The starting design is a nanobody modelled against strands and loops of a SWIM domain zinc finger protein from Thermofilum pendens.

Target sequence: MGFSGYVQKSRETRVKQALREAREIIRRTLGGQPGGSLEEALRDLYERVPREEWLRRALARYLLGTVERQGSSTWVVRGVPELGDRKPLYIVTFTGDRYECSCYRGAYGWARRRSICTHIGAVMLERRRRRIDDYAYGSQ

Starting binder: QVQLVESGGGLVQPGGRLRLSCAASGFTGDIDLMQWYRQSPGTERELVAAILPKSGITDYGDSVKGRFTISRDNAKTTVYLEMNSLKPEDTATYYCSAAEEDKYYWGRGTQVTVSS

The two are predicted to dock like this:
């Protein structure tokens, strides 16, 4: 039982907790229960990408605090190995008409033929939630 | 006025190398991100490489990782793409892009052709 074994177990626990929490939040939200800005953002995202397990993984990335805004159109998303990531971080951008992520060759947009990644999903959640909060409470 | 001007494209044989440059001018604020994209006729635009100027963090598309290197000249806001071990599938128009606050800018592109 080495030191790295302890560190690995602690990180896995946090990821499992985030995935469990995400499932509960999604179940309540899609079940029609009222909620705050995050739940509103989830409904909006689900209407665009109606894939519950994808949404759960995107929400888990959000709950783990992996998304860091670098500007209005640029985010960094920390990699989570338990979610299948091979890089320590990913760059997500909005290029005027679509999202792009450094994890895939493609992008998300209506002309897309490839699957949208959950890194983009997490960014879309953070972006939409922030916009809802800014409208409701004003920006300071 | 904001401009991004790419240069350094050309015709090269497989296994060859090229160095692309993107000269940025007219920006009044901090540049948050600079990137290289590429596009071939009939295909979608593909992210090649990205750099966050302030932190020096870089990332690459899977198809070019290990072969291409993005870098910048801090003094002149010029970004480079060193392209090694070029393959025919690297043939494309290469575009520089930059993000400043909530604005996103594109260059006109430079052609790279890898052919025998």
């Amino acid at each position: 039982m080495g030191f790295s074994g302890y560190v690995q177990k602690s990180r896995e626990t946090r990821v499992k907790q985030a995935l469990r929490e995400a499932r509960e939040i999604i179940r309540r939200t899609l079940g029609g229960q009222p909620g705050g800005s995050l739940e509103e953002a989830l409904r909006d995202l689900y209407e665009r990408v109606p894939r519950e397990e994808w949404l759960r993984r995107a929400l888990a990335r959000y709950l783990l605090g992996t998304v860091e805004r670098q500007g209005s159109s640029t985010w960094v998303v920390r990699g989570v190995p338990e979610l299948g990531d091979r890089k320590p971080l990913y760059i997500v951008t909005f290029t005027g008409d679509r999202y792009e992520c450094s994890c895939y060759r493609g992008a998300y947009g209506w002309a897309r033929r490839r699957s949208i990644c959950t890194h983009i999903g997490a960014v879309m959640l953070e972006r939409r939630r922030r916009r809802i909060d800014d409208y409701a409470y004003g920006s300071q | 006025q904001v401009q991004l001007v790419e240069s350094g494209g050309g015709l090269v044989q497989p296994g060859g190398r090229l160095r692309l440059s993107c000269a940025a001018s007219g920006f009044t604020g901090d540049i948050d991100l600079m990137q290289w994209y590429r596009q071939s006729p009939g295909t979608e635009r593909e992210l090649v490489a990205a750099i966050l100027p302030k932190s020096g963090i870089t990332d690459y598309g899977d198809s070019v990782k290990g072969r291409f290197t993005i870098s910048r000249d801090n003094a002149k806001t010029t970004v480079y793409l060193e392209m090694n071990s070029l393959k025919p599938e690297d043939t494309a128009t290469y575009y520089c892009s930059a993000a400043e606050e909530d604005k996103y800018y594109w260059g006109r592109g430079t052609q790279v052709t890898v052919s025998s």

Numbering runs sequentially along each chain, not by an antibody scheme. Binder L33 in CDR1 rests against target T74, I91 and T93. In CDR2, binder L52, I57 and D59 meet target Q70, L89 and K87 respectively, while CDR3 reaches target S72 and T95 and the framework adds salt bridges. All structures and outcomes here are computed predictions, not laboratory measurements.

## Variant 1

Q: Say we change D to E at position 32, D to W at position 59 and D to E at position 102. Gain, loss, or no real change in predicted binding?

A: Gain, making this the running best. Binder D32 only grazes the target, whereas the longer E32 hydrogen-bonds to the backbones and side chains of target S72, S73 and T74. Binder W59 trades a salt bridge with target K87 for packing across K87, L89 and I91, keeping the S102 contact. Binder E102 reaches target S73 and F94. The pose shifts, and binder D62 now pairs with target K87. No single change can take the credit.

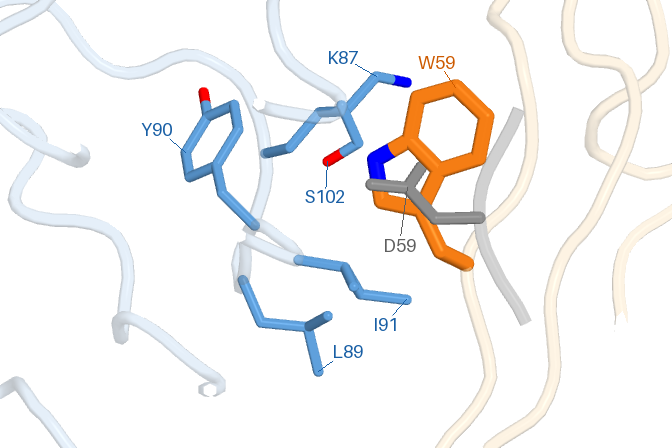
D to W at position 59, with the old side chain gray, the new one orange, and target residues including K87, L89, I91 and S102 blue. Each close-up shows one of several predicted models, with close polar atoms joined by dashes; a bond that most other predictions lack is treated as absent in the text.

## Variant 2

Q: Does L to M at position 52 raise, lower, or preserve predicted binding?

A: It lowers it sharply. Binder L52 nestles against target Q70, V76 and I91, and with methionine no reliable complex emerges. This patch may prefer a branched, less flexible side chain.

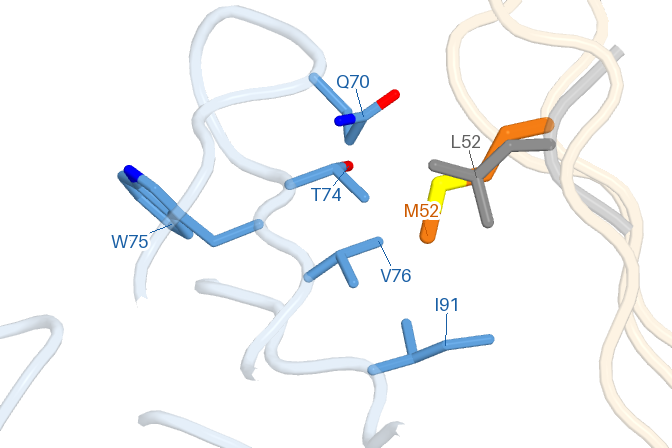
L to M at position 52, near target Q70, V76 and I91.

## Variant 3

Q: Does E to V at position 102 outperform the running best in modelled binding?

A: No, it falls far short. In CDR3, binder E102 touches target S73 and F94, with a backbone hydrogen bond to S73. Valine leaves the docking uncertain, perhaps because a nonpolar side chain branching close to the backbone suits this loop poorly.

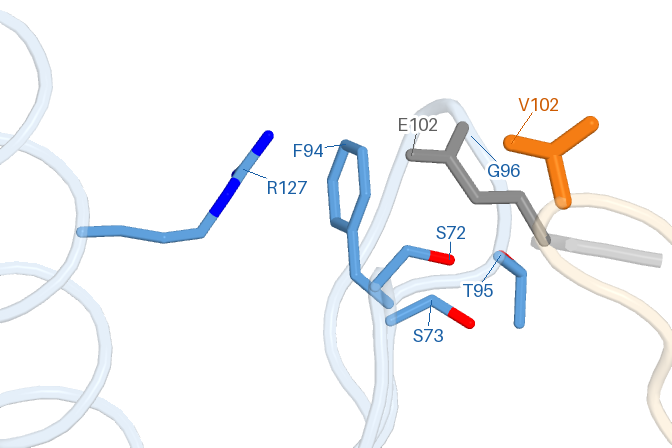
E to V at position 102, near target S73 and F94.

## Variant 4

Q: Suppose we change I to F at position 57. Gain, loss, or no real change in expected binding?

A: A large loss. Binder I57 leans on target L89, and the variant cannot be placed reliably. Phenylalanine is also hydrophobic, so its bulk or shape is the likelier problem.

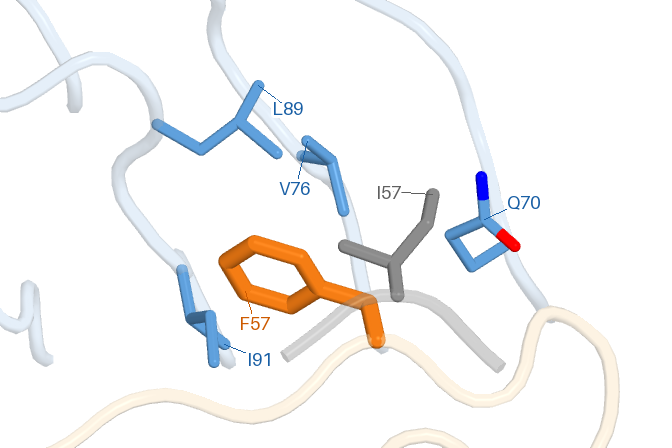
I to F at position 57, beside target V76 and L89.

## Variant 5

Q: Do E to Y at position 32, I to T at position 57 and Y to R at position 104 raise, lower, or preserve computed binding?

A: They lower it greatly, leaving no dependable pose. The replaced residues supply hydrogen bonds to target S72 through T74, packing with target L89, and a hydrogen bond to target T93, respectively. Any of these could matter.

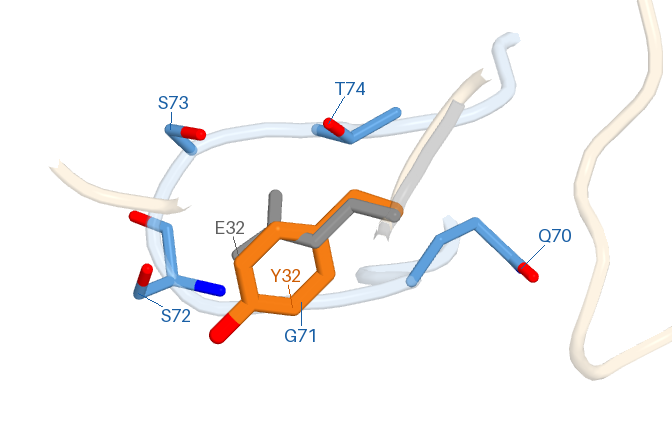
E to Y at position 32, overlaid on the earlier design's pose near target S72, S73 and T74.

## Variant 6

Q: Is E to L at position 32 predicted to bind better than the running best?

A: No, far worse, and its placement is uncertain. Leucine's side chain cannot accept the hydrogen bonds that target S72, S73 and T74 offer binder E32, suggesting that this turn needs a polar partner.

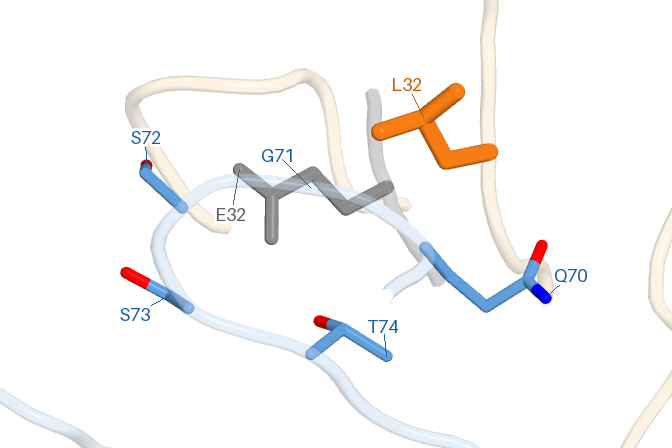
E to L at position 32, facing target G71 through T74.

## Variant 7

Q: Say we change A to K at position 50. Gain, loss, or no real change in modelled binding?

A: Loss. Binder A50 in CDR2 only brushes target I91. Lysine reaches target I91 and S102, but binder L33 and W59 both lose I91. The long, charged chain appears to crowd out better hydrophobic partners.

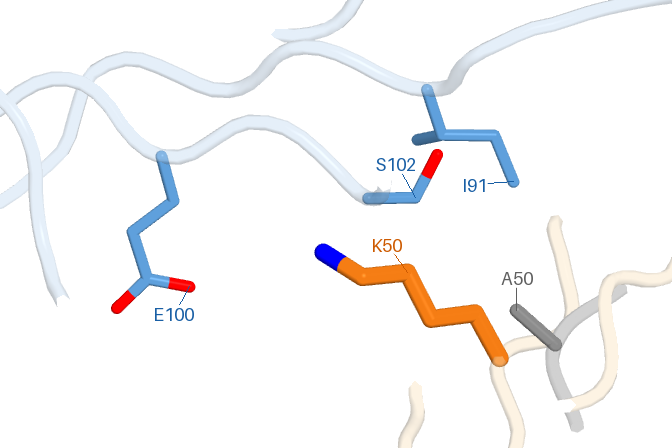
A to K at position 50, near target I91, E100 and S102.

## Variant 8

Q: Do L to V at position 52, I to L at position 57 and W to I at position 59 raise, lower, or preserve predicted binding?

A: They lower it steeply, and no trustworthy complex results. The original CDR2 residues together cover target Q70, V76, K87, L89, I91 and S102. Smaller side chains at 52 and 59 may leave gaps, though the three effects cannot be separated.

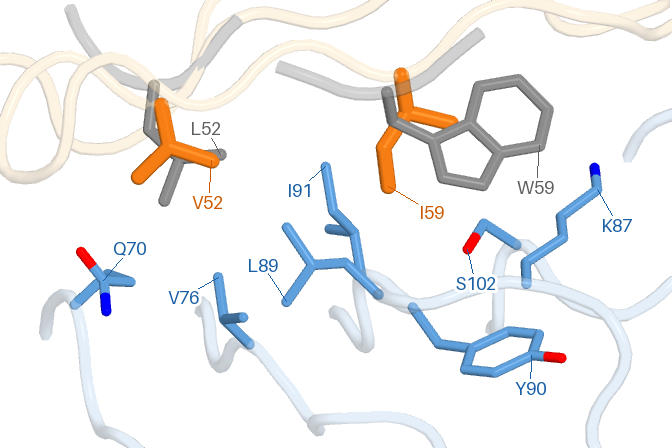
W to I at position 59 and L to V at position 52, near target Q70, K87, I91 and S102.

## Variant 9

Q: Does I to L at position 57 alone outperform the running best in computed binding?

A: No, it underperforms. Leucine still touches target L89, but binder Y104 loses its hydrogen bond to target T93. The local contacts do not explain that distant effect.

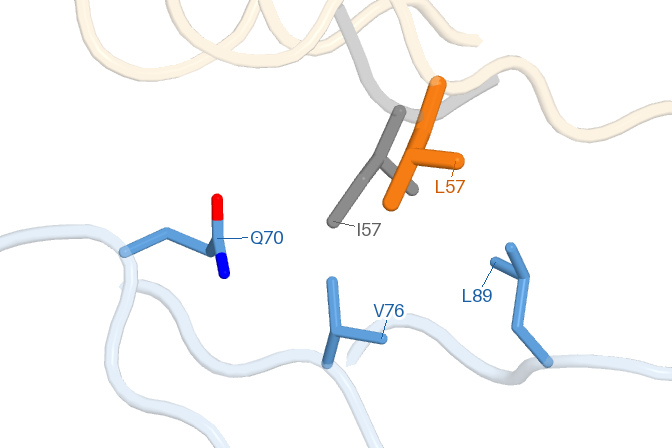
I to L at position 57, beside target Q70, V76 and L89.

## Variant 10

Q: Suppose we change A to L at position 99. Gain, loss, or no real change in predicted binding?

A: A large gain, and this becomes the running best. Binder A99 in CDR3 has no consistent target contact, whereas leucine reaches target T93. Filling that space apparently outweighs two losses at target S73: a hydrogen bond from binder E32 and packing from binder E102.

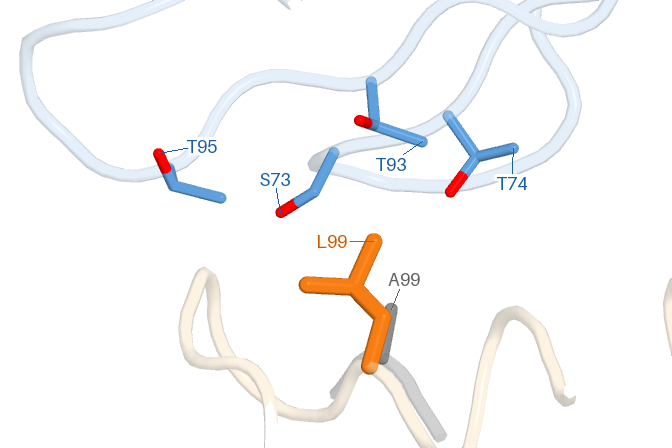
A to L at position 99, near target T74, T93 and T95.

## Variant 11

Q: Do E to I at position 32, I to Y at position 57 and L to Y at position 99 raise, lower, or preserve expected binding?

A: They lower it severely, leaving the docking unresolved. Isoleucine cannot reproduce glutamate's hydrogen bonds to target S72 through T74, and tyrosines may be too bulky beside target L89 and T93. Which matters most is unknown.

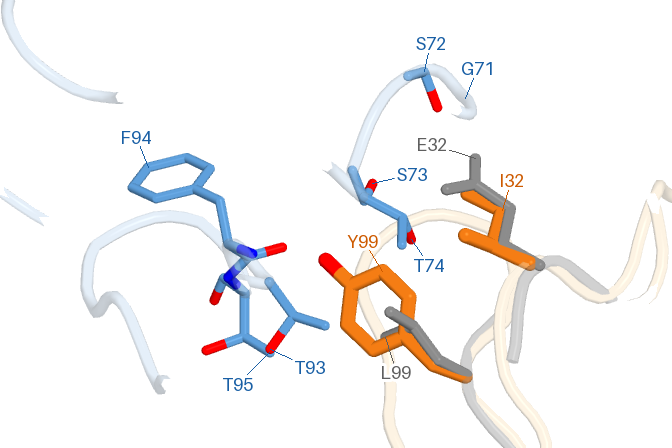
E to I at position 32 and L to Y at position 99, overlaid on the earlier design's pose near target S72, T74 and T93.

## Variant 12

Q: With L to A at position 52, T to I at position 58 and E to R at position 100, does modelled binding surpass the running best?

A: No, it is far weaker. Binder L52 contacts target Q70, T74 and I91, while alanine merely skims Q70. Before and after, binder position 58 only grazes target L89, and binder position 100 has no stable partner. The pose moves, and binder W59 replaces I57 against target L89. Lost packing at 52 is a plausible cause, but is not isolated.

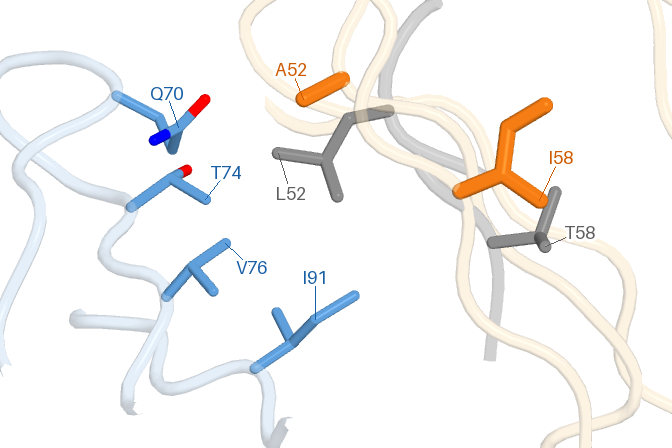
L to A at position 52 and T to I at position 58, with target Q70, T74 and I91.

## Variant 13

Q: Say we change I to F at position 57, W to K at position 59 and E to L at position 102. Gain, loss, or no real change in computed binding?

A: A large loss, with no reliable placement. Phenylalanine beside target L89 already fares poorly alone. Lysine also removes the ring covering target K87, I91 and S102 and may repel K87, while leucine replaces the glutamate lying against target F94 and T95.

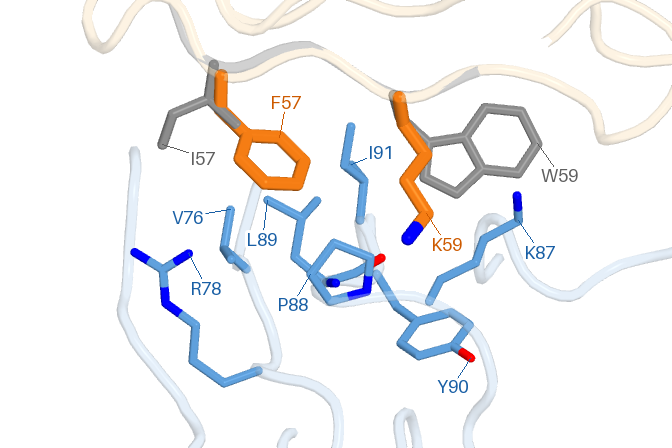
W to K at position 59 and I to F at position 57, overlaid on the earlier design's pose near target K87, L89 and I91.

## Variant 14

Q: Does L to E at position 33 raise, lower, or preserve predicted binding?

A: It lowers it greatly, and the pose becomes uncertain. Binder L33 sits against hydrophobic target I91, where burying a carboxylate is probably costly.

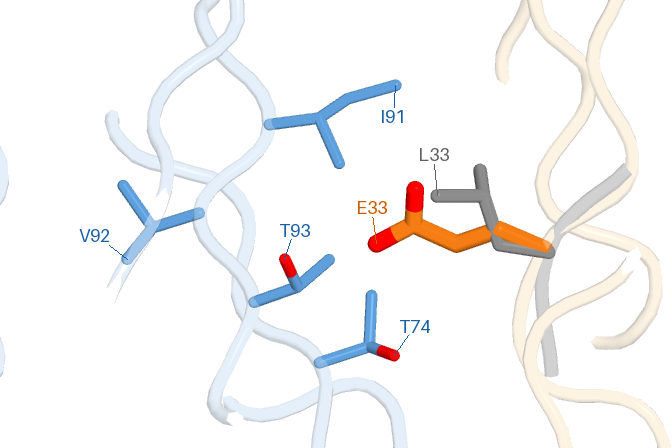
L to E at position 33, overlaid on the earlier design's pose near target T74, I91 and T93.

## Variant 15

Q: With E to D at position 32, E to S at position 102 and Y to F at position 104, does expected binding beat the running best?

A: No, it underperforms. The shorter binder D32 hydrogen-bonds only to target S72. Binder S102 exchanges packing against target F94 and T95 for a hydrogen bond to S73. Binder F104 touches target T93 and T95 but lacks the hydroxyl that bonds to T93. Each change may contribute.

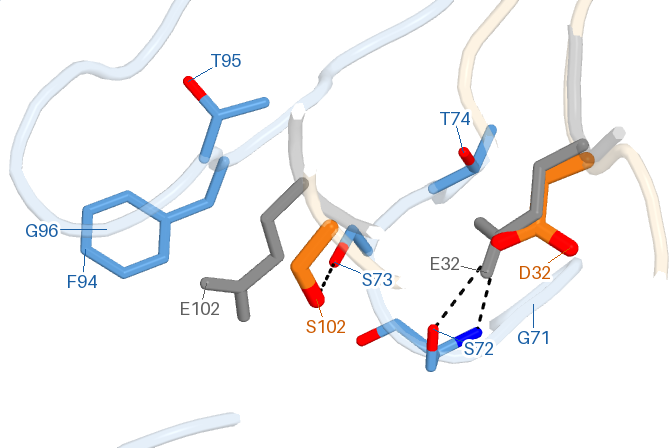
E to D at position 32 and E to S at position 102, near target S72, S73, F94 and T95.

## What this target wants

The overall best is variant 10, predicted to bind far better than the start. It carries D to E at positions 32 and 102, D to W at position 59, and A to L at position 99.

Final binder: QVQLVESGGGLVQPGGRLRLSCAASGFTGDIELMQWYRQSPGTERELVAAILPKSGITWYGDSVKGRFTISRDNAKTTVYLEMNSLKPEDTATYYCSALEEEKYYWGRGTQVTVSS

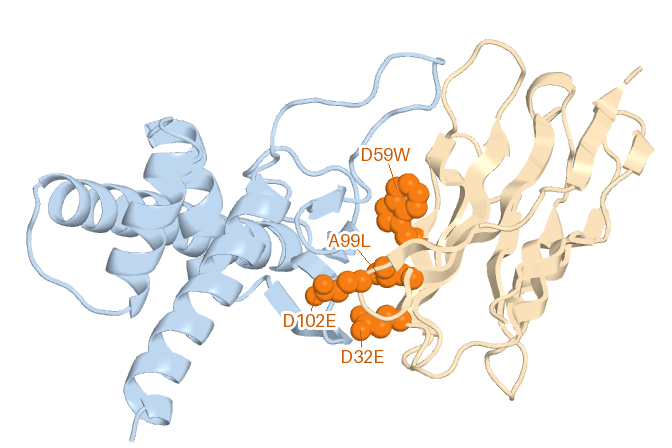
The final complex, with the target pale blue, the binder pale orange, and side chains that differ from the start as orange spheres.

The predictions favor hydrophobic coverage of the target's strands: binder L33, L52 and W59 around target I91, binder I57 against target L89, and binder L99 against target T93. Polar contacts border this patch. Binder E32 has the reach to hydrogen-bond across target S72 through T74, binder Y104 offers a hydroxyl to target T93, and binder D62 pairs with target K87. Glutamate also suits binder position 102, beside target F94 and T95.

The predictions disfavor charged side chains at binder positions 33 and 50 near target I91, and nonpolar replacements at binder positions 32 and 102. Shape appears to matter alongside hydrophobicity, since even methionine at binder position 52, or leucine or phenylalanine at 57, weakens predicted binding.